The starting design was a 65-residue minibinder set against holo-[acyl-carrier-protein] synthase from an unclassified gammaproteobacterium, possibly just one domain of that enzyme. All structures here were predicted, and the binding verdicts were calculated from their interfaces rather than measured.

Target sequence: MIYGVGTDICKLSRIESMKSLDAFAEKILSDNEKKIFSSKDETQKIKFLGLQFAAKEAFVKALGTGFKKPMMPNQISVLRNDEGKPIIEFDESIKSFINDLGIKSSHVSLSDDGGYAVAFVILEA

Starting binder: MKKVIIIHDGEIIEVPNIFPDDMSEEDLFYAVREYARENGLLDRPGGDLIVDKIILEVLERRKQQ

Co-folded model of the target and the binder:
């Protein structure tokens, strides 16, 4: 059963215009995502941040709550499995909250083109 | 008492200096998001980035004290 669906579009120029990409990354990325971020050049950093930000916004749209307690952006990891497929993982601090909502699985798809990053999330109960 | 100023899509957005310096970063995140929602900022294109810009500016000001 579909619990919810969320999508978000992030204009990359808004990321690029941040005073500090590192400060922004520190606030929104999980520890595992920061490892990936740190290996990227400046252009790759902007795209990565846009994709990860869009994915986290799409996720909380699919929840239907937005970022309300206890949800914080850095508690959600958007990673790649061995096949390169985007996957969502949760910090231990929010697992019980997600489970109490009845959500059993999550799916994410990412794309970027023309200066925009797009994310699409489906949550299943 | 200096306002918090951010630039978003070329527009200057002024936010009153209402976030206590002793507020945790977690509480600041939720407080700024609520302010943005109440003032129509969250509904703008990229409104969630407006929240993050305000948070980062508030935190930067704490370093100046």

The binder's first helix lay against the target loop running from Phe67 to Met72. Its second helix covered a largely hydrophobic patch formed by target Ile15, Met18, Phe24 and Phe53. Around the edges, binder carboxylates paired with target Arg14, Lys19 and Lys27. Each variant was compared with the reference, the best design up to that point, which was initially this one.

## Variant 1: positions 6 and 16

In p.Ile6Val/p.Pro16Glu, the swaps fell on a binder strand and loop, neither residue having a steady target contact. Benchmarked against the reference, the variant ranked about equally for predicted binding, and it was not kept. The new side chains also stayed clear of the target, which probably explained the indifference.

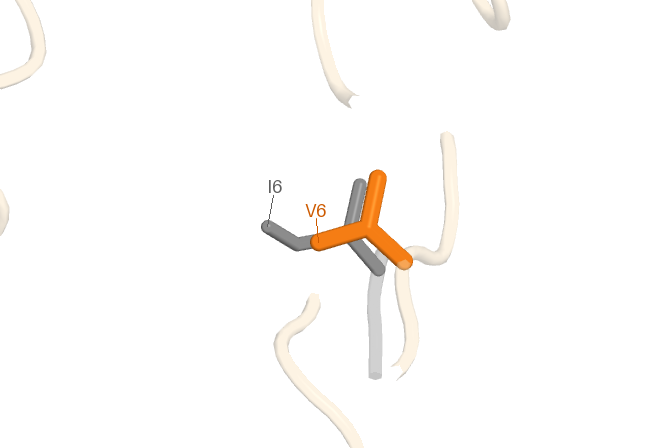
The p.Ile6Val swap, with the old side chain gray and the new one orange; target residues are blue in close-ups, but none is near enough here. Here and below, any dashes link polar atoms that lie close in one sampled model; the text follows the consensus of the predictions, so the two can differ.

## Variant 2: positions 30, 33 and 53

Next came p.Tyr30Gln/p.Arg33Met/p.Lys53Val. Binder Tyr30 had rested against target Lys68, Lys69 and Met72 and hydrogen-bonded to the backbone of Pro70 and Met71. Binder Arg33 had touched target Phe67, and binder Lys53 target Met18.

The prediction was that these swaps left the binder holding the target far less tightly. No reliable placement emerged, so new contacts were unknown. Losing the tyrosine's broad ring was one plausible cause among the three changes.

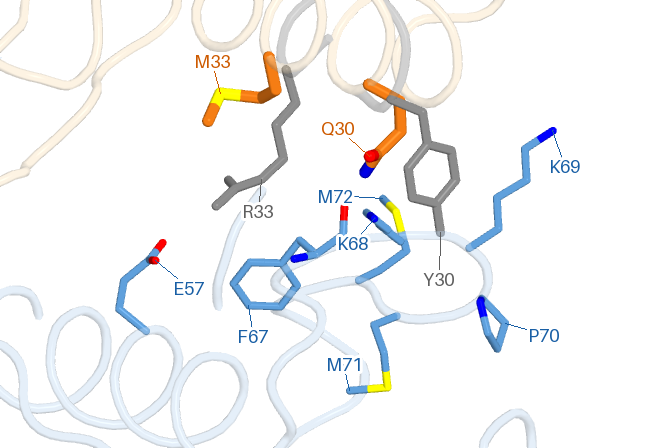
The p.Tyr30Gln/p.Arg33Met swaps, overlaid on the earlier pose beside target Phe67 through Met72.

## Variant 3: positions 26 and 48

With p.Glu26Leu/p.Asp48Ala, two acids were removed. Binder Glu26 had leaned on target Met72, while Asp48 had met target Phe53 and Glu57, close to the like charges of target Asp8 and Glu57.

This variant was predicted to bind far less tightly than the reference, and its position was uncertain. Relieving charge repulsion and offering leucine to a methionine both looked reasonable chemically, and the contacts did not explain the result.

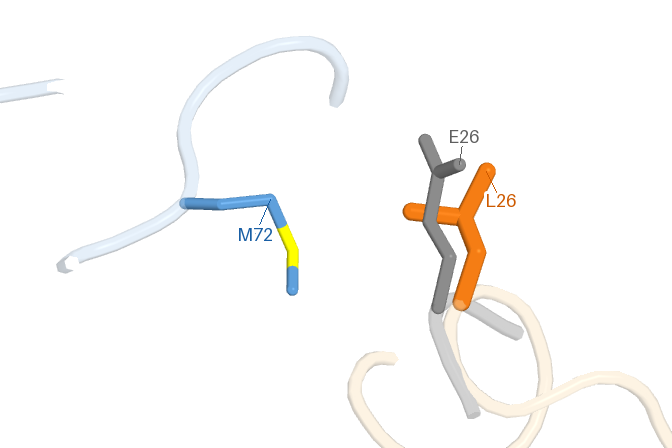
The p.Glu26Leu swap, overlaid on the earlier pose next to target Met72.

## Variant 4: positions 25 and 57

The p.Glu25Lys/p.Glu57Asp pair altered two salt bridges, from binder Glu25 to target Lys27 and from binder Glu57 to target Lys19. Computed scoring placed it far below the reference, with no dependable binding arrangement. Lysine would have faced another positive charge, and the shorter aspartate may have struggled to reach its partner.

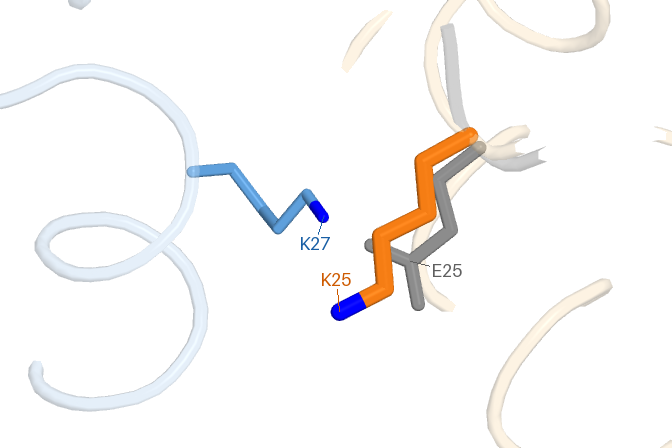
The p.Glu25Lys swap, overlaid on the earlier pose near target Lys27.

## Variant 5: positions 30, 33 and 48

In p.Tyr30Arg/p.Arg33Lys/p.Asp48Ala, binder Tyr30 and Arg33 came from the contact with the target loop, and Asp48 from beside target Phe53 and Glu57. Predicted binding deteriorated sharply, and the docking became unclear. Arginine at position 30 would have put a positive charge near target Lys68 and Lys69, though either companion swap could also have hurt.

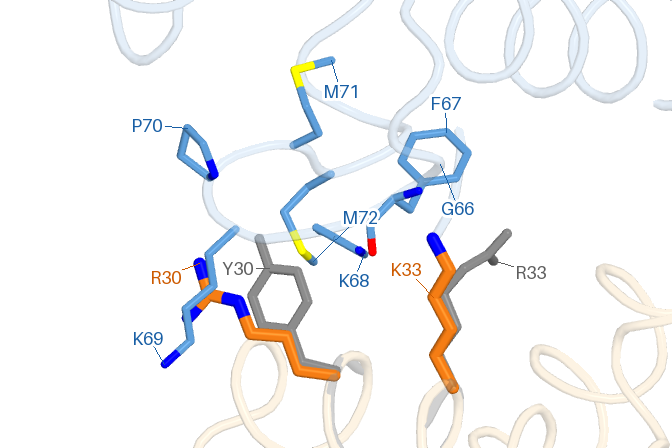
The p.Tyr30Arg/p.Arg33Lys swaps, overlaid on the earlier pose along target Gly66 through Met72.

## Variant 6: positions 33, 46 and 56

For p.Arg33Ile/p.Gly46Trp/p.Leu56Val, the old contacts were binder Arg33 with target Phe67, Gly46 marginally with target Arg14, and Leu56 with target Ala23 and Phe24. There was reason to expect much weaker binding, and no trustworthy complex was obtained. Tryptophan may have crowded a loop suited to glycine, while the two beta-branched replacements offered less reach and poorer helix propensity.

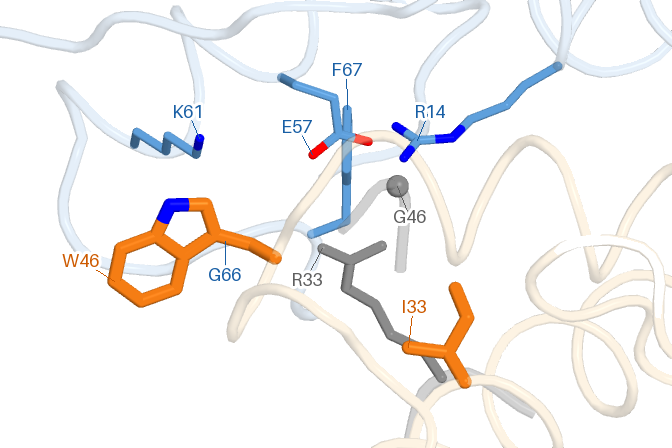
The p.Arg33Ile/p.Gly46Trp swaps, overlaid on the earlier pose with target Arg14, Glu57, Lys61, Gly66 and Phe67.

## Variant 7: positions 8, 29 and 59

The p.His8Asp/p.Phe29Leu/p.Leu59Phe variant changed binder His8, which lay against target Arg14, and Phe29, which nestled among target Phe67, Met72 and Pro73. Binder Leu59 had only grazed target Lys27.

Set against the reference, it ranked far lower for predicted binding and could not be placed with confidence. Leucine may have matched the hydrophobic loop surface less well than a flat ring did.

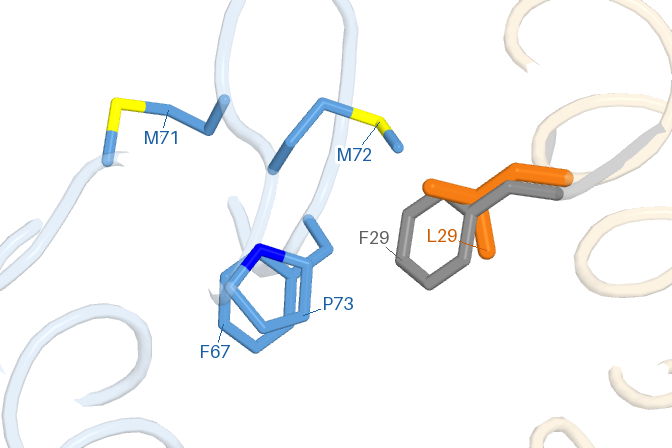
The p.Phe29Leu swap, overlaid on the earlier pose among target Phe67, Met71, Met72 and Pro73.

## Variant 8: positions 9, 29 and 56

In p.Asp9Asn/p.Phe29Trp/p.Leu56Lys, binder Asp9 had formed a salt bridge with target Arg14, Phe29 had met target Phe67, Met72 and Pro73, and Leu56 had covered target Ala23 and Phe24.

The modelling suggested a far looser hold, without settling on a pose. Each swap had a possible cost: a lost charge pair, an oversized ring, and a charge on a greasy surface.

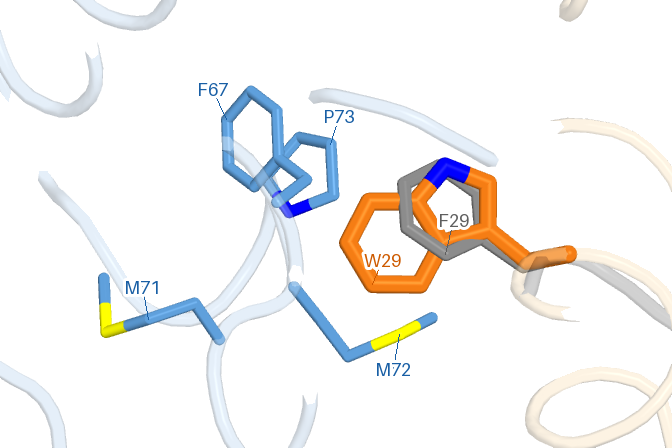
The p.Phe29Trp swap, overlaid on the earlier pose facing target Phe67, Met71, Met72 and Pro73.

## Variant 9: positions 26, 27 and 52

The p.Glu26Arg/p.Asp27Gln/p.Asp52Ser set replaced binder acids that had touched target Met72, Lys69 (faintly) and Phe24, respectively. Its predicted binding was far weaker than the reference's, and its orientation was unresolved. Making the first helix more positive may have clashed with the target loop's lysines, and serine offered Phe24 little surface.

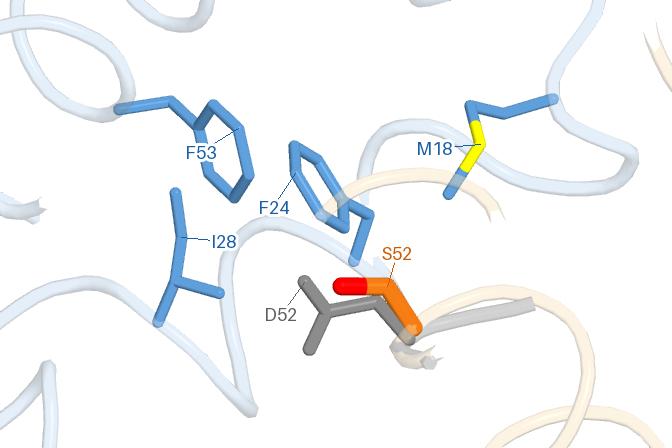
The p.Asp52Ser swap, overlaid on the earlier pose near target Met18, Phe24, Ile28 and Phe53.

## Variant 10: positions 30 and 33

The p.Tyr30Phe/p.Arg33Lys pair kept the ring that lay along target Lys68, Lys69 and Met72 and the positive charge beside target Phe67. Scoring of the predicted complex put it far beneath the reference, with no credible pose. The tyrosine hydroxyl, the likely link to the target backbone, may have mattered, as may arginine's flat guanidinium group. The pair did not separate these possibilities.

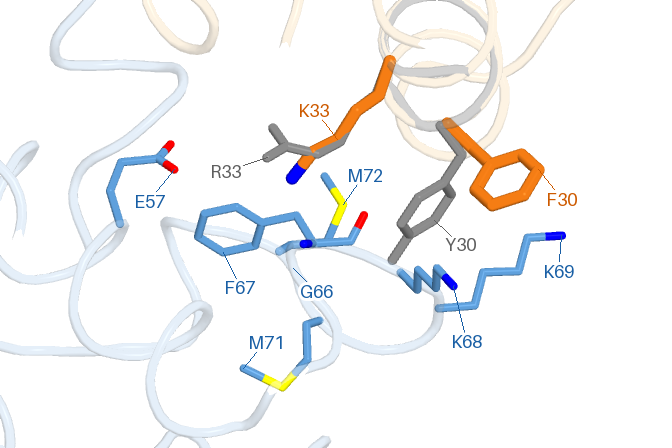
The p.Tyr30Phe/p.Arg33Lys swaps, overlaid on the earlier pose with target Phe67, Lys68, Lys69, Met71 and Met72.

## Variant 11: positions 9 and 56

In p.Asp9Ala/p.Leu56Ile, the swaps hit the binder's salt bridge to target Arg14 and its contact with target Ala23 and Phe24. Predicted binding deteriorated, though less steeply than in the previous variant, and the placement was doubtful. Alanine could not pair with arginine, and isoleucine's different branching may have fitted poorly.

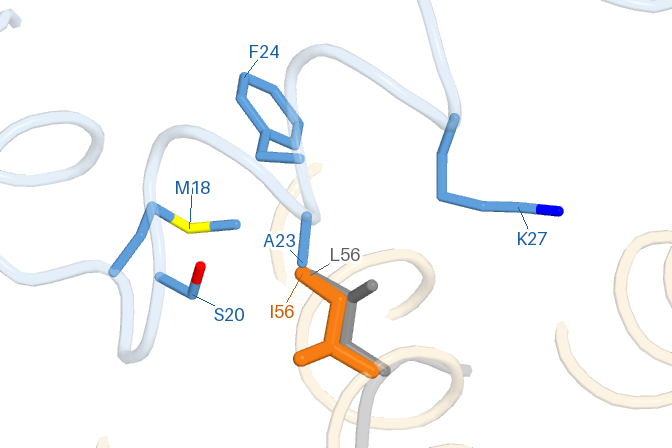
The p.Leu56Ile swap near target Met18, Ser20, Ala23, Phe24 and Lys27.

## Variant 12: positions 8, 49 and 52

Before p.His8Met/p.Leu49Gly/p.Asp52Pro, binder His8 had touched target Arg14, Leu49 had sat among target Arg14, Ile15, Phe24 and Phe53, and Asp52 had met target Phe24. The calculations gave reason to expect much weaker binding, and yielded no convincing arrangement. Glycine removed a central hydrophobic side chain, and both it and proline probably destabilized the second helix.

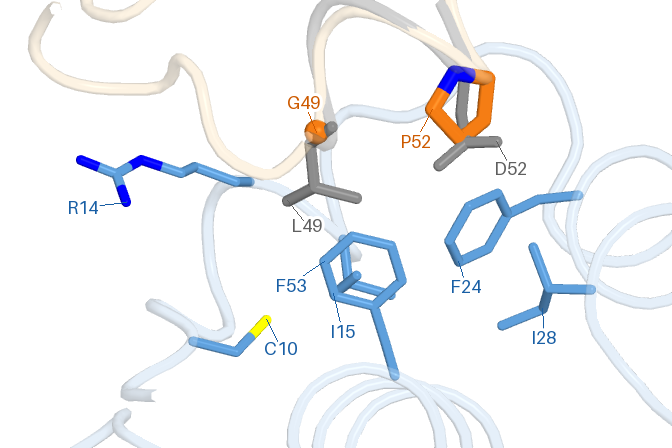
The p.Leu49Gly/p.Asp52Pro swaps, overlaid on the earlier pose by target Arg14, Ile15, Phe24, Ile28 and Phe53.

## Variant 13: positions 30, 33 and 56

The p.Tyr30His/p.Arg33Pro/p.Leu56Ile variant revisited binder Tyr30 and Arg33 on the target loop, and Leu56 on target Ala23 and Phe24. Compared with the reference, it ranked far lower for predicted binding, and its contacts could not be assigned reliably. Proline likely distorted the first helix, and histidine lacked tyrosine's reach.

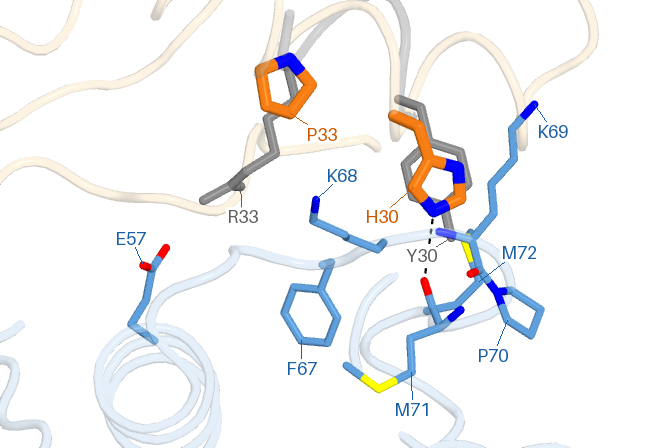
The p.Tyr30His/p.Arg33Pro swaps beside target Glu57 and Phe67 through Met72.

## Variant 14: positions 8 and 44

In p.His8Tyr/p.Arg44Met, binder His8 had rested on target Arg14, while Arg44 had no lasting target contact. The pair was predicted to leave the binder holding on less tightly.

Binder Tyr8 kept the Arg14 contact and added a hydrogen bond to it, binder Lys53 gained one to target Ser17, and Met44 stayed off the target. These gains did not account for the decline.

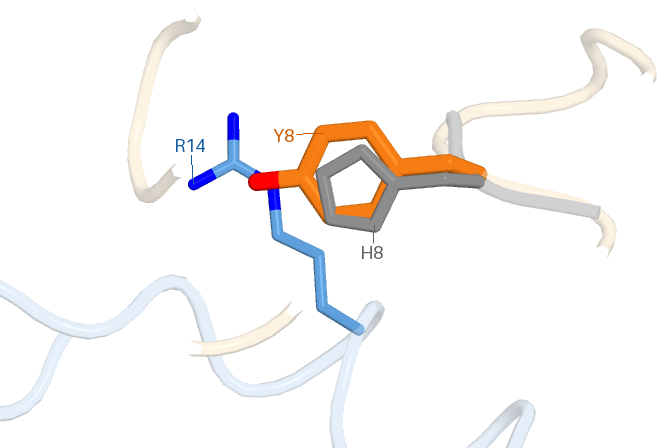
The p.His8Tyr swap next to target Arg14.

## Variant 15: positions 52 and 55

Both swaps in p.Asp52Met/p.Ile55Phe lay on the second helix. Binder Asp52 had touched target Phe24, and Ile55 had made no steady contact. This variant was predicted to bind far more tightly, and it became the reference.

Binder Met52 reached target Ile28 and Phe53 as well as Phe24, and Phe55 lay against target Lys27. Elsewhere, binder Arg33 picked up target Gly66, and binder Glu60 formed a salt bridge with target Lys19. A flexible nonpolar chain probably suited this hydrophobic patch better than a carboxylate, which is costly to bury, while the ring could cover the lysine's hydrocarbon stem. Neither swap was tested alone.

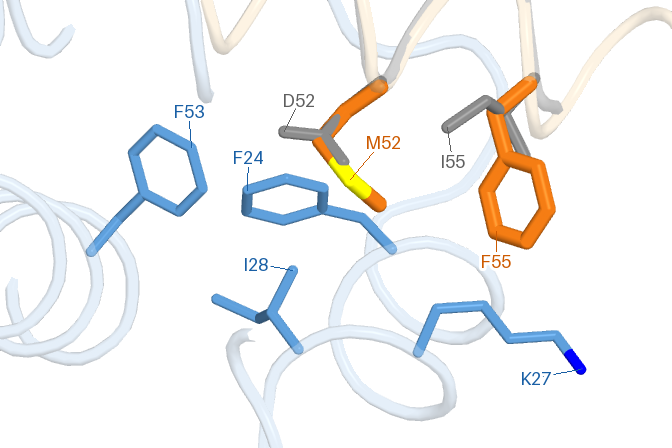
The p.Asp52Met/p.Ile55Phe swaps with target Phe24, Lys27, Ile28 and Phe53.

## Variant 16: positions 25, 33 and 45

On that background came p.Glu25Asn/p.Arg33Tyr/p.Pro45Lys. Binder Glu25 had paired with target Lys27, Arg33 had met target Gly66 and Phe67, and Pro45 had brushed target Arg14.

Computed scoring placed it far below the reference, and the pose was no longer dependable. Possible causes included the lost salt bridge, tyrosine fitting poorly in arginine's place, and a new positive charge near Arg14.

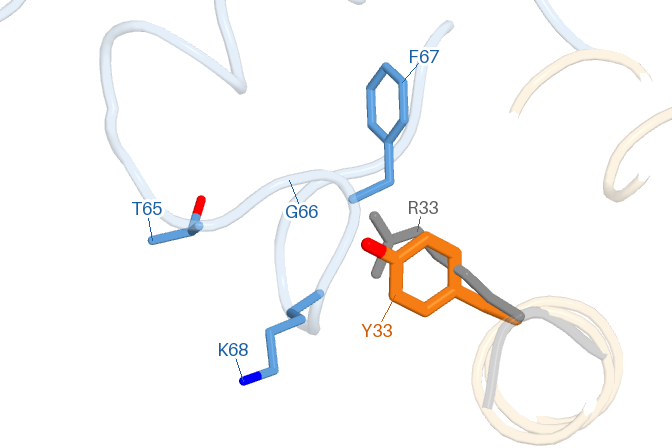
The p.Arg33Tyr swap, overlaid on the earlier pose beside target Thr65 through Lys68.

## Variant 17: positions 7, 17 and 49

In p.Ile7Glu/p.Asn17Lys/p.Leu49Ile, only binder Leu49 had been in steady contact, with target Arg14, Ile15, Phe24 and Phe53. Predicted binding improved, and all three swaps were carried into the new reference.

Binder Ile49 retained target Arg14 and Phe53 but traded Ile15 and Phe24 for Met18. Binder Glu7 skimmed target Ser17, and Lys17 made no steady contact. Binder Lys53 gained a hydrogen bond to target Ser17, while the recently added contacts to target Gly66 and, from Glu60, to target Lys19 disappeared. Isoleucine may have fitted well alongside Met52, but this mixed exchange gave no clear explanation.

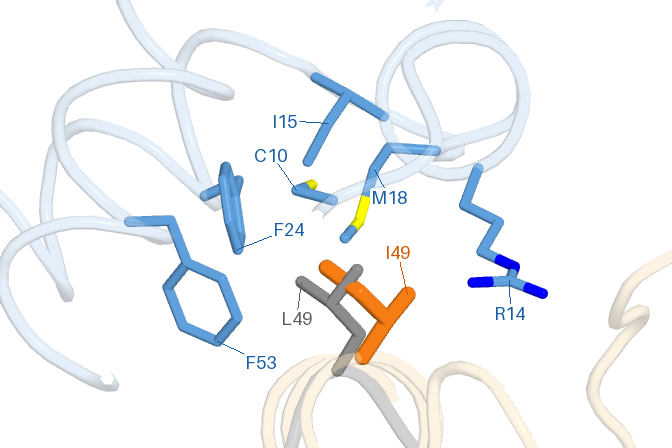
The p.Leu49Ile swap among target Cys10, Arg14, Ile15, Met18, Phe24 and Phe53.

## Variant 18: positions 9, 53 and 55

For p.Asp9Lys/p.Lys53Leu/p.Phe55Tyr, binder Asp9 had paired with target Arg14, Lys53 had engaged target Ser17 and Met18, and Phe55 had covered target Lys27. The expectation from the modelling was weaker binding, so the reference stayed.

Binder Lys9 lost the salt bridge and sat near the like charge of target Lys11, although it hydrogen-bonded to target Ser13. Binder Leu53 kept Met18 but lost Ser17, Tyr55 stayed on Lys27, and His8 gained a hydrogen bond to Arg14. The charge reversal was a plausible cause, consistent with the other Asp9 variants.

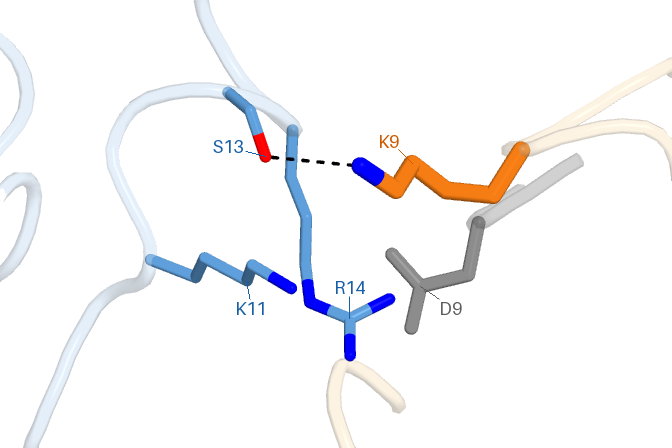
The p.Asp9Lys swap near target Lys11, Ser13 and Arg14.

## The final design

The best design was variant 17, carrying p.Ile7Glu/p.Asn17Lys/p.Leu49Ile/p.Asp52Met/p.Ile55Phe. It had a confidently modelled interface and ranked far above the start for predicted binding.

Final binder: MKKVIIEHDGEIIEVPKIFPDDMSEEDLFYAVREYARENGLLDRPGGDIIVMKIFLEVLERRKQQ

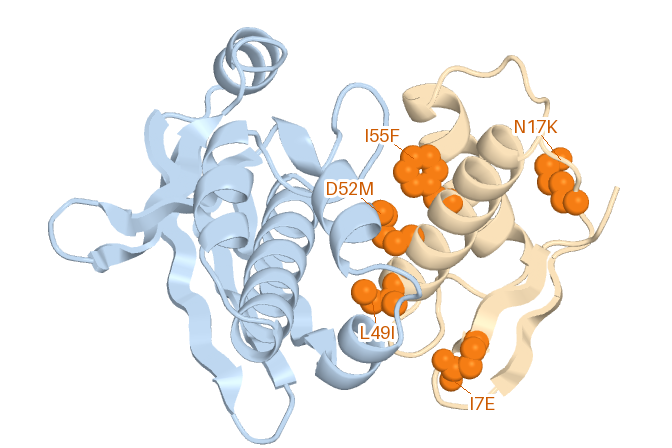
The final complex, with the target pale blue, the binder pale orange and the side chains changed from the start as orange spheres.

The predictions favored a nonpolar face on the binder's second helix: Ile49 and Met52 against the patch formed by target Met18, Phe24, Ile28 and Phe53, with Phe55 and Leu56 extending the coverage to target Lys27 and Ala23. On the first helix, they favored keeping Phe29, Tyr30 and Arg33 against the target's Phe67 to Pro73 stretch, including the tyrosine's hydrogen bond to the Met71 backbone. Even conservative replacements there appeared only in variants that fared badly.

Around the rim, the predictions favored acids facing the target's positive charges, with binder Asp9, Glu25, Asp27 and Glu57 opposite target Arg14, Lys27, Lys69 and Lys19, respectively. They argued against neutralizing or reversing those acids, putting glycine or proline into the contact helices, and assuming that an extra hydrogen bond meant a better design. Because the swaps always came in groups, these preferences remained inferences about each position.